# Reading a binder site on ribosomal protein bS6

## The target and its site

Our target was bS6 from Arcobacter, a protein of the small subunit of the bacterial ribosome. Every structure and every binding effect described here was computed, and none was measured.

Target sequence: MSKIKHYETMFILKPTLTEEETVAQIDGIKAILEKNGAEIAAVENVGIRELAYEIEKCKRGYYYVIYFKGNPSGIAEIERNYRNNENVIRFIFIKYESKKEIVSWTKMSDEAAKKAAK

The binder was a small helical protein of 82 residues, and it began as follows.

Starting binder sequence: GPEADRFADRLLDLFRRQQSIRSLDAREVARVRARIRELYEAARREGVRFTEEAPRLFARHVLRPGGPSDLREFIEALRRAQ

Co-folded model of the target and the binder:
Amino acid sequence: MSKIKHYETMFILKPTLTEEETVAQIDGIKAILEKNGAEIAAVENVGIRELAYEIEKCKRGYYYVIYFKGNPSGIAEIERNYRNNENVIRFIFIKYESKKEIVSWTKMSDEAAKKAAK
Amino acid sequence: GPEADRFADRLLDLFRRQQSIRSLDAREVARVRARIRELYEAARREGVRFTEEAPRLFARHVLRPGGPSDLREFIEALRRAQ
């Protein structure tokens, strides 16, 4: 469990948060990732989207994606923090392992970083 | 069909091992399973081969709700991965 893996995490925040509250939640989640050994490579600030199905009585949610590298051992604690955060109504992790998958991860993270730089 | 069910069950097992669906309750897991089955059948009708990237593409399409939902976009993503 000492090898670094490429990850994508997506979380959805309650749509009723103010813009300031949303930024605070995102910053807090980024800090939790870094505290658990994650190196954040890029993010996608997707914003409000209609959900494919209702989650926690919400039909919309604020989507945020983080591409990071980290040790698999840190994922459980990040997951625990997601679950204990009432403002997070959904989260996922996607692990990229094969050479082709890592190439795809790199392209997506580079595109996200480029889009964020404007 | 039975092949789609087997594929969906195997993919869900993979998602659980990768911690991709731990936040979902049983009802949401059932919806994800049903969606995987539908996408599998649609991909098979289109003659698409599944590469080693297929599990990731399914995950992005079914687990990131509210993203592009067009079946056509999903099929094109599978084809481009070949």
């Amino acid at each position: 469990m000492s090898k670094i893996k490429h990850y994508e995490t997506m979380f959805i925040l309650k749509p009723t948060l103010t813009e300031e509250e949303t930024v605070a939640q995102i910053d807090g989640i980024k800090a939790i990732l870094e505290k658990n050994g994650a190196e954040i490579a890029a993010v996608e600030n997707v914003g409000i989207r209609e959900l494919a199905y209702e989650i926690e009585k919400c039909k919309r949610g604020y989507y945020y994606v983080i591409y990071f590298k980290g040790n698999p051992s840190g994922i459980a604690e990040i997951e625990r923090n997601y679950r204990n955060n009432e403002n997070v109504i959904r989260f996922i992790f996607i692990k990229y392992e094969s050479k082709k998958e890592i190439v795809s991860w790199t392209k997506m993270s580079d595109e996200a970083a480029k889009k964020a730089a404007k | 069909g039975p092949e789609a069910d087997r594929f969906a069950d195997r993919l869900l097992d993979l998602f659980r091992r990768q911690q991709s669906i731990r936040s979902l309750d049983a009802r949401e897991v059932a919806r994800v399973r049903a969606r995987i089955r539908e996408l599998y059948e649609a991909a098979r009708r289109e003659g698409v081969r599944f590469t080693e990237e297929a599990p990731r593409l399914f995950a992005r399409h079914v687990l990131r709700p509210g993203g592009p939902s067009d079946l056509r976009e999903f099929i094109e993503a599978l084809r481009r991965a070949q």

The modelled site on bS6 was a mixed surface. Its strands offered greasy side chains such as Met10, Ile92 and Ile94, with the aromatic rings of Tyr63 and Tyr96 among them. A nearby loop contributed Tyr53. Charge was scattered around these: Arg83, Arg90 and Lys100 were positive, while Glu8, Glu44 and Glu101 were negative. A good binder would have to cover the grease and match the charges.

One caution applied from the outset. The model could not place the starting binder reliably on the target, so the contacts of its original residues were unknown.

## Helices 2 and 3, and the loops beside them

The first mutant was Glu28→Arg/Pro65→Ile. Position 28 sat in the binder's helix 2 and position 65 in a loop, and neither had a known contact. Predicted binding was reduced, so the starting design remained the current lead. The mutant had no dependable placement either. One possible reason is that Arg28 brought positive charge to a site already holding Arg83 and Arg90, but the two edits could not be separated.

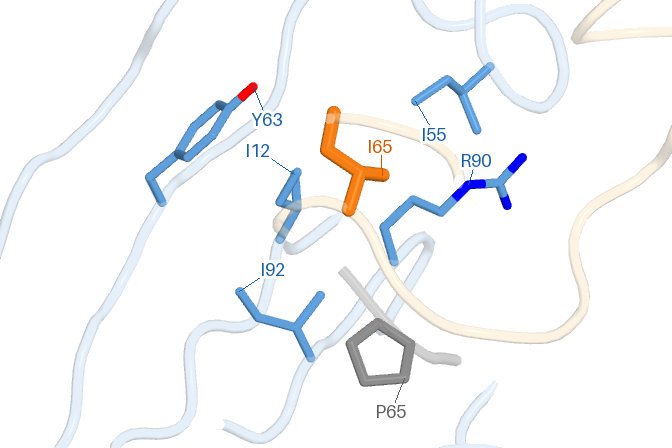
Close-up of the binder edit Pro65→Ile, with the old binder laid onto the new pose, near target residues Ile12, Ile55, Tyr63, Arg90 and Ile92; old side chain gray, new one orange, target blue. The close-ups each come from a single predicted structure, whose polar contacts are dashed; the text counts only contacts that most of the models share.

Next came Leu24→Met/Arg56→Gln, one edit in a loop and one in helix 3, again with no known starting contacts. Predicted binding was essentially unchanged, and the lead stayed put. Here the model did offer a placement. Met24 lay against the target's Arg90, and Gln56 rested on Ile94, Tyr96 and Glu101, with hydrogen bonds to Glu101 and to the backbone of Lys95. Glutamine is polar and can serve such partners, yet these contacts brought no predicted gain.

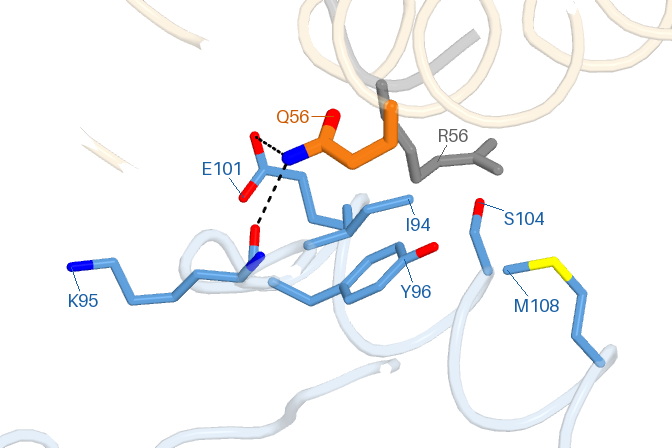
Close-up of the binder edit Arg56→Gln, with target residues Ile94, Lys95, Tyr96, Glu101, Ser104 and Met108.

What about Ser23→Thr/Phe74→Glu? The first edit added a little bulk in a loop, and the second swapped an aromatic ring for a negative charge in helix 4. The old contacts were unknown. By the model, this mutant was less likely to bind, and it was not carried forward. With no reliable placement, the contacts could not explain the drop.

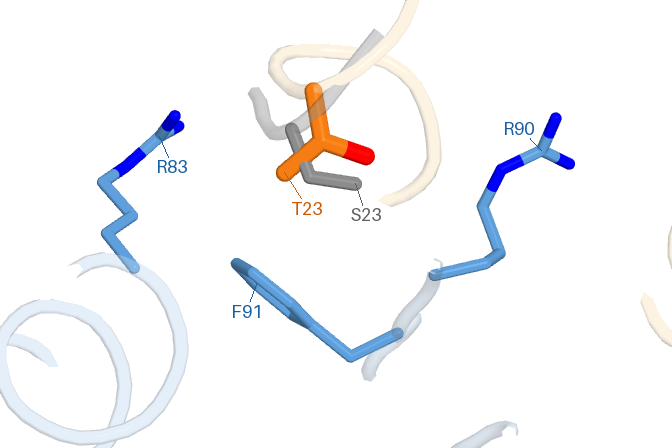
Close-up of the binder edit Ser23→Thr, with target residues Arg83, Arg90 and Phe91.

Glu53→Ser/Arg56→Lys altered two neighbors in helix 3, removing a negative charge and exchanging one positive side chain for another. Neither old residue had an established contact. The modelled interaction got weaker, and the lead was kept. Since Lys56 preserved the charge, charge alone at that position could not account for the result, and no contacts were available to say more.

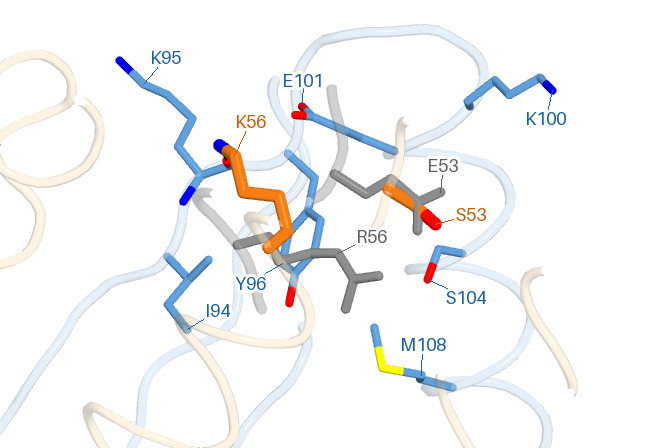
Close-up of the binder edits Arg56→Lys and Glu53→Ser, with target residues Ile94, Lys95, Tyr96, Lys100, Glu101, Ser104 and Met108.

A single edit followed, Leu63→Glu, in the loop after helix 3. It replaced a greasy side chain with a charged one, though what Leu63 had touched was not yet known. The edit was predicted to diminish binding, and the lead did not change. The likely reason is that a charged side chain is costly to bury against a greasy surface.

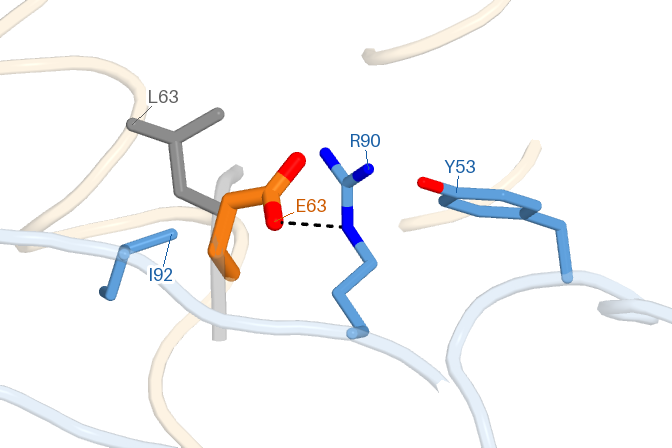
Close-up of the binder edit Leu63→Glu, with target residues Tyr53, Arg90 and Ile92.

Glu53→Gln then tested position 53 by itself, removing the charge while nearly keeping the shape. The starting contacts were still unknown. Predicted binding held level, so the edit was not adopted. The negative charge of Glu53 did not seem essential in this background.

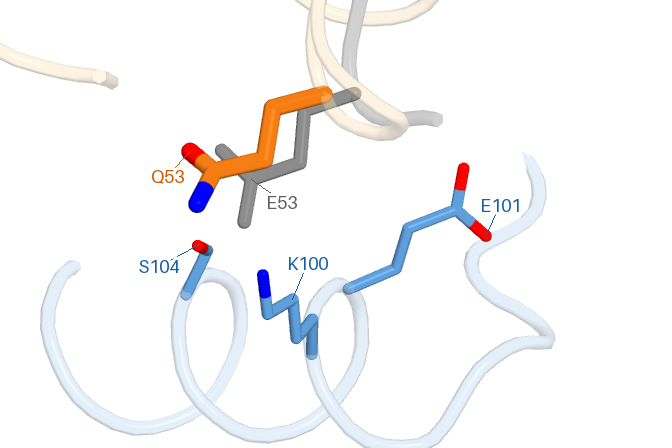
Close-up of the binder edit Glu53→Gln, with target residues Lys100, Glu101 and Ser104.

Leu24→Glu/Glu53→Tyr put a charge into the loop and a large ring into helix 3, both at positions without known contacts. The pair was predicted to impair binding, and the lead stood. Losing a greasy side chain at 24 may have hurt, but the tyrosine could equally have been responsible.

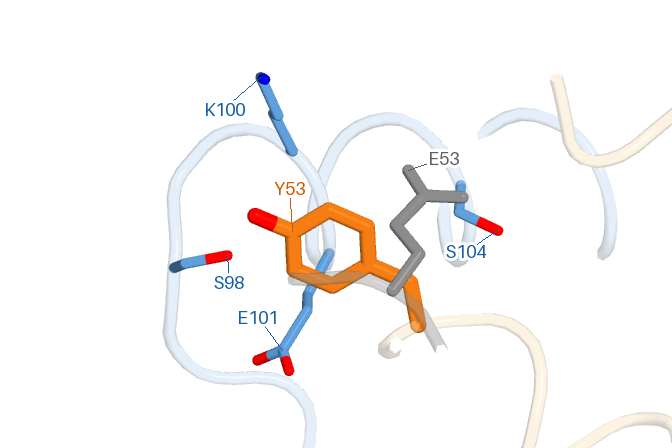
Close-up of the binder edit Glu53→Tyr, with target residues Ser98, Lys100, Glu101 and Ser104.

In Glu53→Asp/Pro65→Asp, the first edit shortened an acidic side chain and the second put a charge where a rigid proline had been. Neither position had a contact to compare. Predicted binding was reduced once more, leaving the lead as it was. The milder change at 53 kept its charge, so Asp65 is the more natural suspect, though the pair leaves that unproven.

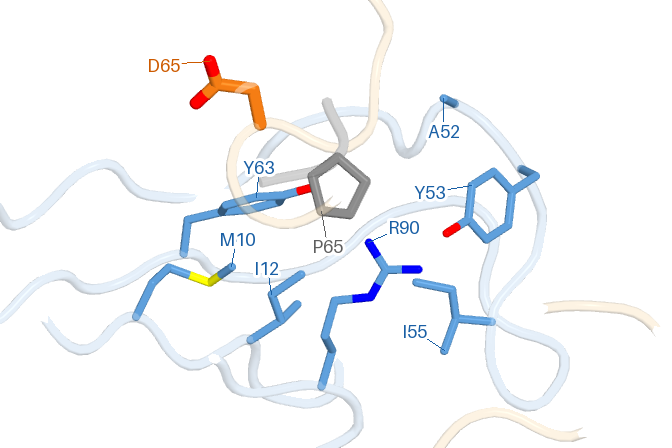
Close-up of the binder edit Pro65→Asp, with target residues Met10, Ile12, Ala52, Tyr53, Ile55, Tyr63 and Arg90.

## Around Arg90, Tyr53 and Arg83

Glu28→Asn/Glu52→Asp returned to helix 2 and also shortened an acidic residue in the loop before helix 3. The old contacts were unknown. This time predicted binding was improved, and the mutant became the current lead. It also had a dependable placement. Asn28 formed a hydrogen bond with the target's Arg90 and lay against it, while Asp52 had no lasting contact. Asn28's polar contact may have helped, but the edits arrived together.

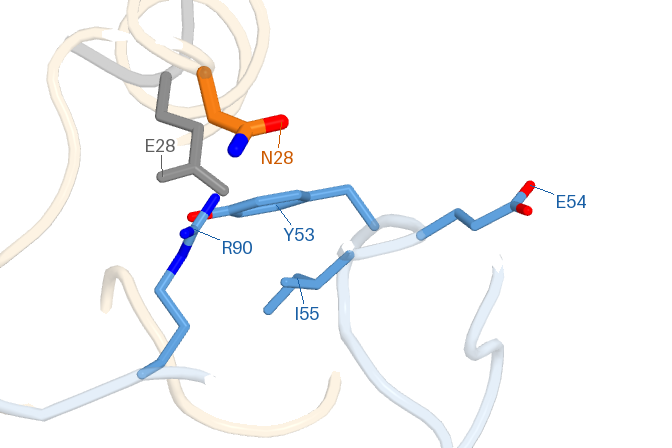
Close-up of the binder edit Glu28→Asn, with target residues Tyr53, Glu54, Ile55 and Arg90.

With contacts now visible, the next mutant was Arg31→Phe/Leu63→Asn. Arg31 had lain against Tyr53, and its side chain had hydrogen-bonded to the backbone of Glu54. Leu63 had nestled among Met10, Tyr53, Arg90 and Ile92, while its backbone bonded to Tyr63. The model considered this mutant less likely to bind, so the lead was retained. No trustworthy placement remained. Phenylalanine cannot make arginine's side-chain hydrogen bond, and asparagine is a poor match for a greasy pocket; either loss could have contributed.

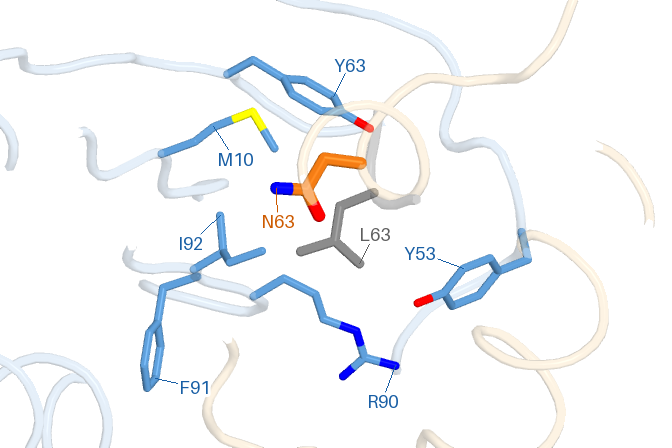
Close-up of the binder edit Leu63→Asn, with the variant laid onto the earlier design's pose, near target residues Met10, Tyr53, Tyr63, Arg90, Phe91 and Ile92.

Ser23→Gly/Gly66→Asn traded a small loop side chain for none, and gave another loop position a polar one. Ser23 had only grazed Arg83 and Phe91, and Gly66 had only grazed Ala52. The pair was predicted to boost binding, and it became the new lead. Gly23 now lightly met Glu79, Arg83, Phe91 and Ile92, while Asn66 still only grazed Ala52. Nearby, the binder's Asp25 gained a salt bridge with Arg83, a plausible source of the gain, although Ala59 lost its contact with Ile94.

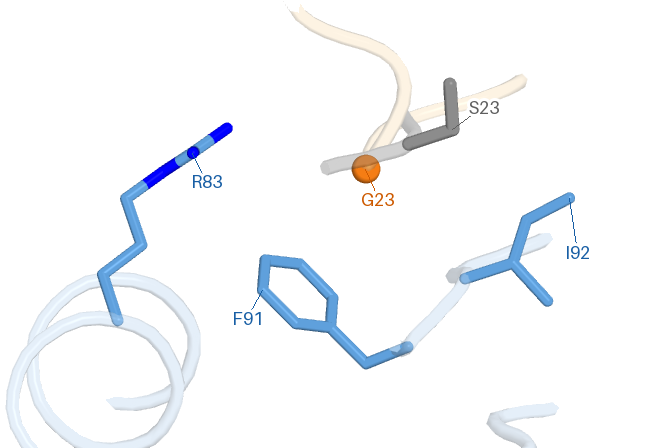
Close-up of the binder edit Ser23→Gly, with target residues Arg83, Phe91 and Ile92.

Asp25→Trp tested that salt bridge directly, replacing the acid with a large aromatic ring. The modelled interaction became weaker, and the lead was unchanged. Trp25 found no lasting contact on the target. Losing the opposite-charge pairing with Arg83 is the simplest explanation.

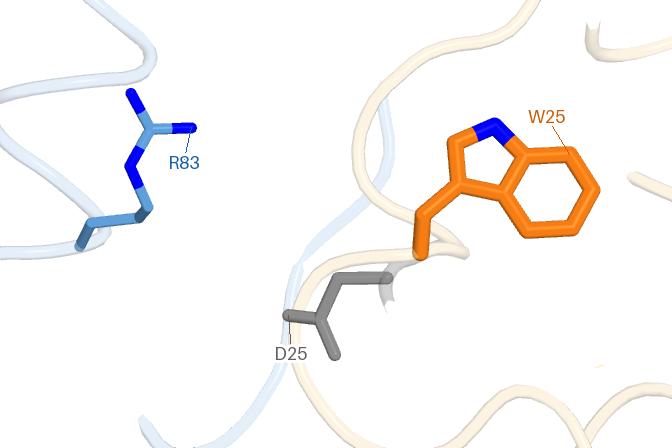
Close-up of the binder edit Asp25→Trp, with target residue Arg83.

## Helix 3 against the strands, and helix 2 again

Ala59 in helix 3 had made only light contact with Ile92 and Ile94. Ala59→Lys put a long, charged side chain there. It was predicted to diminish binding, and the lead stayed in place. Lys59 did lie against Ile94, and Asn66 gained a backbone hydrogen bond with Glu50, but Asp25 lost its salt bridge with Arg83. A charged group beside greasy isoleucines may be a poor trade.

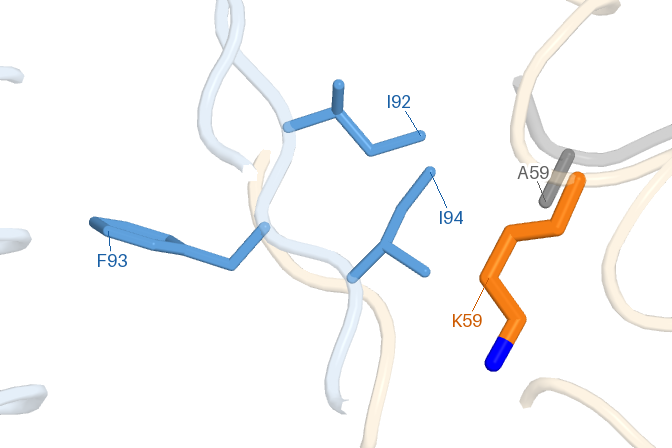
Close-up of the binder edit Ala59→Lys, with target residues Ile92, Phe93 and Ile94.

Arg31→Asn/Glu53→Arg came next. Arg31 had touched Tyr53 and hydrogen-bonded to the backbone of Glu54, while Glu53 had rested on Lys100. Predicted binding was about the same, so the lead was kept. Asn31 still lay against Tyr53 without the hydrogen bond, and Arg53 made only slight contact with Lys100, as might be expected of two positive charges. Why these losses carried no predicted cost is not clear from the contacts.

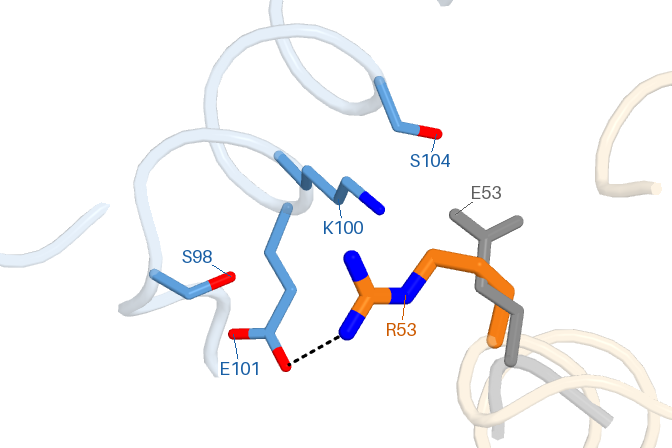
Close-up of the binder edit Glu53→Arg, with target residues Ser98, Lys100, Glu101 and Ser104.

Gly23→Lys/Arg60→Lys followed. Gly23 had lightly touched Glu79, Arg83, Phe91 and Ile92. Arg60 had reached across Ile94 and Met108 and formed a salt bridge with Glu8. Binding was predicted to be far poorer, and the lead survived. The dependable placement was gone. Lys23 would have brought bulk and positive charge close to Arg83, a likely problem, but the share owed to Lys60 is unknown.

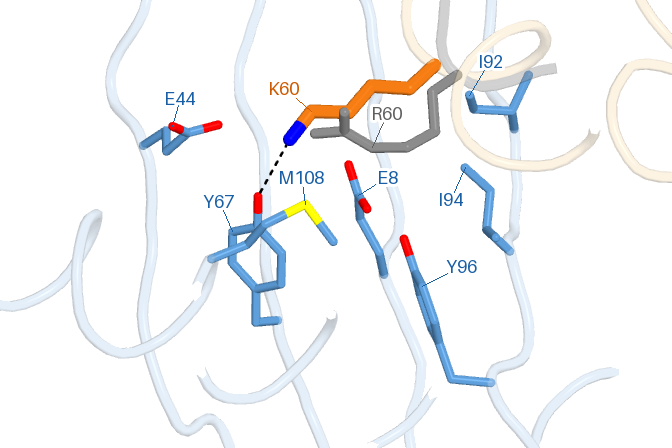
Close-up of the binder edit Arg60→Lys, with target residues Glu8, Glu44, Tyr67, Ile92, Ile94, Tyr96 and Met108.

Asn28→Asp went back to helix 2, changing a neutral side chain to an acidic one of almost the same size. In the current lead, Asn28 had only light contact with Tyr53 and Arg90. The edit was predicted to improve binding by a large margin, and it became the current lead. Asp28 formed a salt bridge with Arg90, and also hydrogen-bonded to Tyr53 and lay against it. Opposite charge facing Arg90 is the likely reason. Elsewhere, Arg27 gained a salt bridge with Glu56, and Asp25 moved from Arg83 to rest on Arg90.

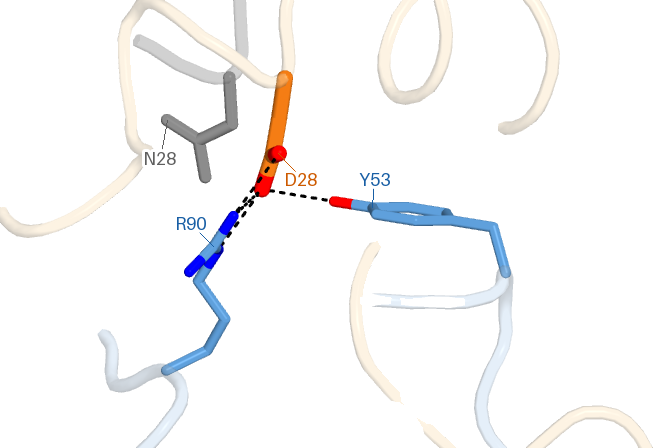
Close-up of the binder edit Asn28→Asp, with target residues Tyr53 and Arg90.

Gln18→Arg/Arg56→Pro paired a loop residue that had no lasting contact with a helix 3 residue that had lain against Ile94 and Tyr96. Predicted binding fell sharply, and the lead was kept. Arg18 still touched nothing lasting, while Pro56 met Tyr96 and Glu101. Arg35 lost its contact with Ala52, and Asn66 lost its backbone hydrogen bond with Glu50. Proline fits poorly within a helix, which may explain the fall.

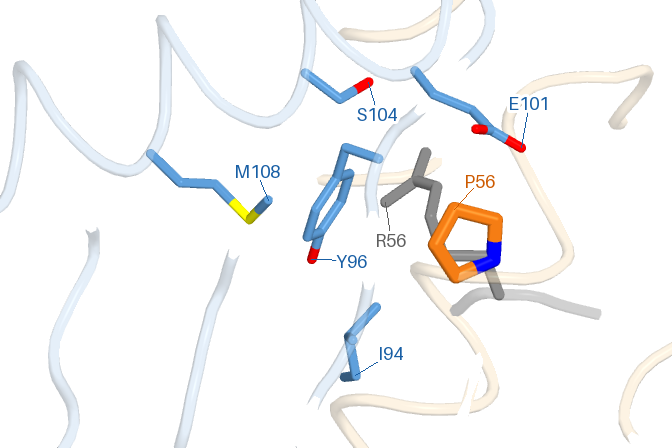
Close-up of the binder edit Arg56→Pro, made together with Gln18→Arg, with target residues Ile94, Tyr96, Glu101, Ser104 and Met108.

Arg56→Pro was then made alone, with the same contacts to Ile94 and Tyr96 at stake. The model again expected much weaker binding, and the lead did not move. Pro56 only skimmed Ile94 and Glu101, and the bond between Asn66 and Glu50 was lost again. The proline was thus enough by itself for a large predicted drop, consistent with a disturbed helix.

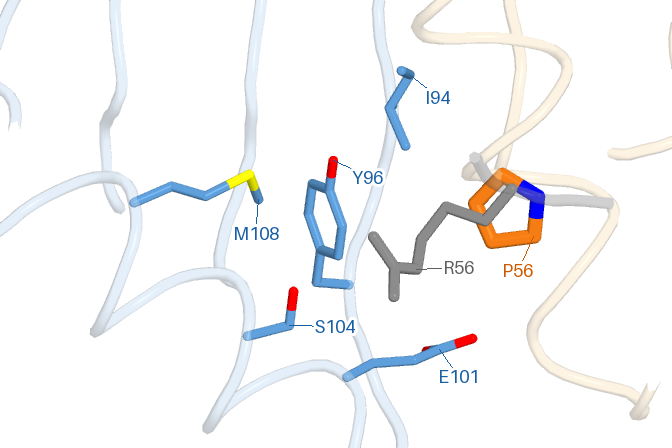
Close-up of the binder edit Arg56→Pro, made alone, with target residues Ile94, Tyr96, Glu101, Ser104 and Met108.

## What this site asks of a binder

The overall best was the Asn28→Asp mutant. It differed from the starting binder by Ser23→Gly, Glu28→Asp, Glu52→Asp and Gly66→Asn, and it was predicted to bind far better.

Final binder sequence: GPEADRFADRLLDLFRRQQSIRGLDARDVARVRARIRELYEAARREGVRFTDEAPRLFARHVLRPNGPSDLREFIEALRRAQ

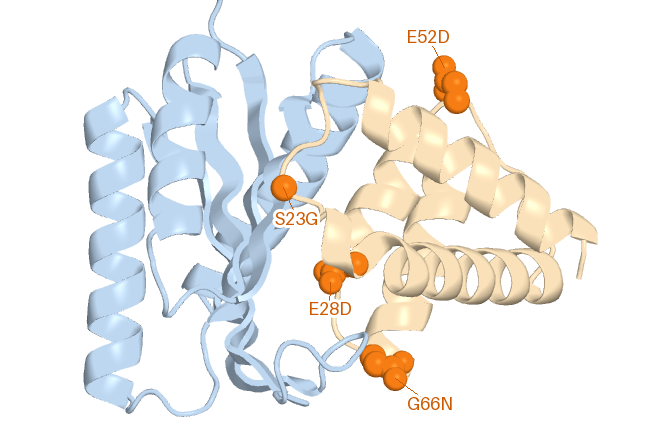
The whole final complex, with the target pale blue, the binder pale orange, and the side chains that differ from the start shown as orange spheres.

The predictions favored an acidic residue facing Arg90. Aspartate at 28 stood well above asparagine, while arginine there appeared only in a weakened pair. Glutamate was never retested in the later lead, so charge may not be the whole story. Position 25 also preferred aspartate to tryptophan.

The greasy strand surface called for matching side chains. Leu63 covered Met10 and Tyr53, and glutamate there was unfavorable even alone. Pro65 lay against Arg49 and Tyr63, and both of its replacements came in weakened pairs. Ala59 was better left small and uncharged.

In helix 3, Arg56 spanned Ile94 and Tyr96, and proline was strongly disfavored. Arg60 joined Glu8 by a salt bridge and Tyr67 by a hydrogen bond; keeping it seems wise, though its lysine variant was never isolated. Position 53 was more forgiving, since glutamine alone changed nothing. At 23, glycine came with a gain, whereas threonine and lysine appeared only in weakened pairs.

For a new binder, then, the predictions favor acids opposite Arg90, greasy cover over Met10 and Tyr53, and arginines along helix 3. They advise against charge in the greasy patches and proline within that helix.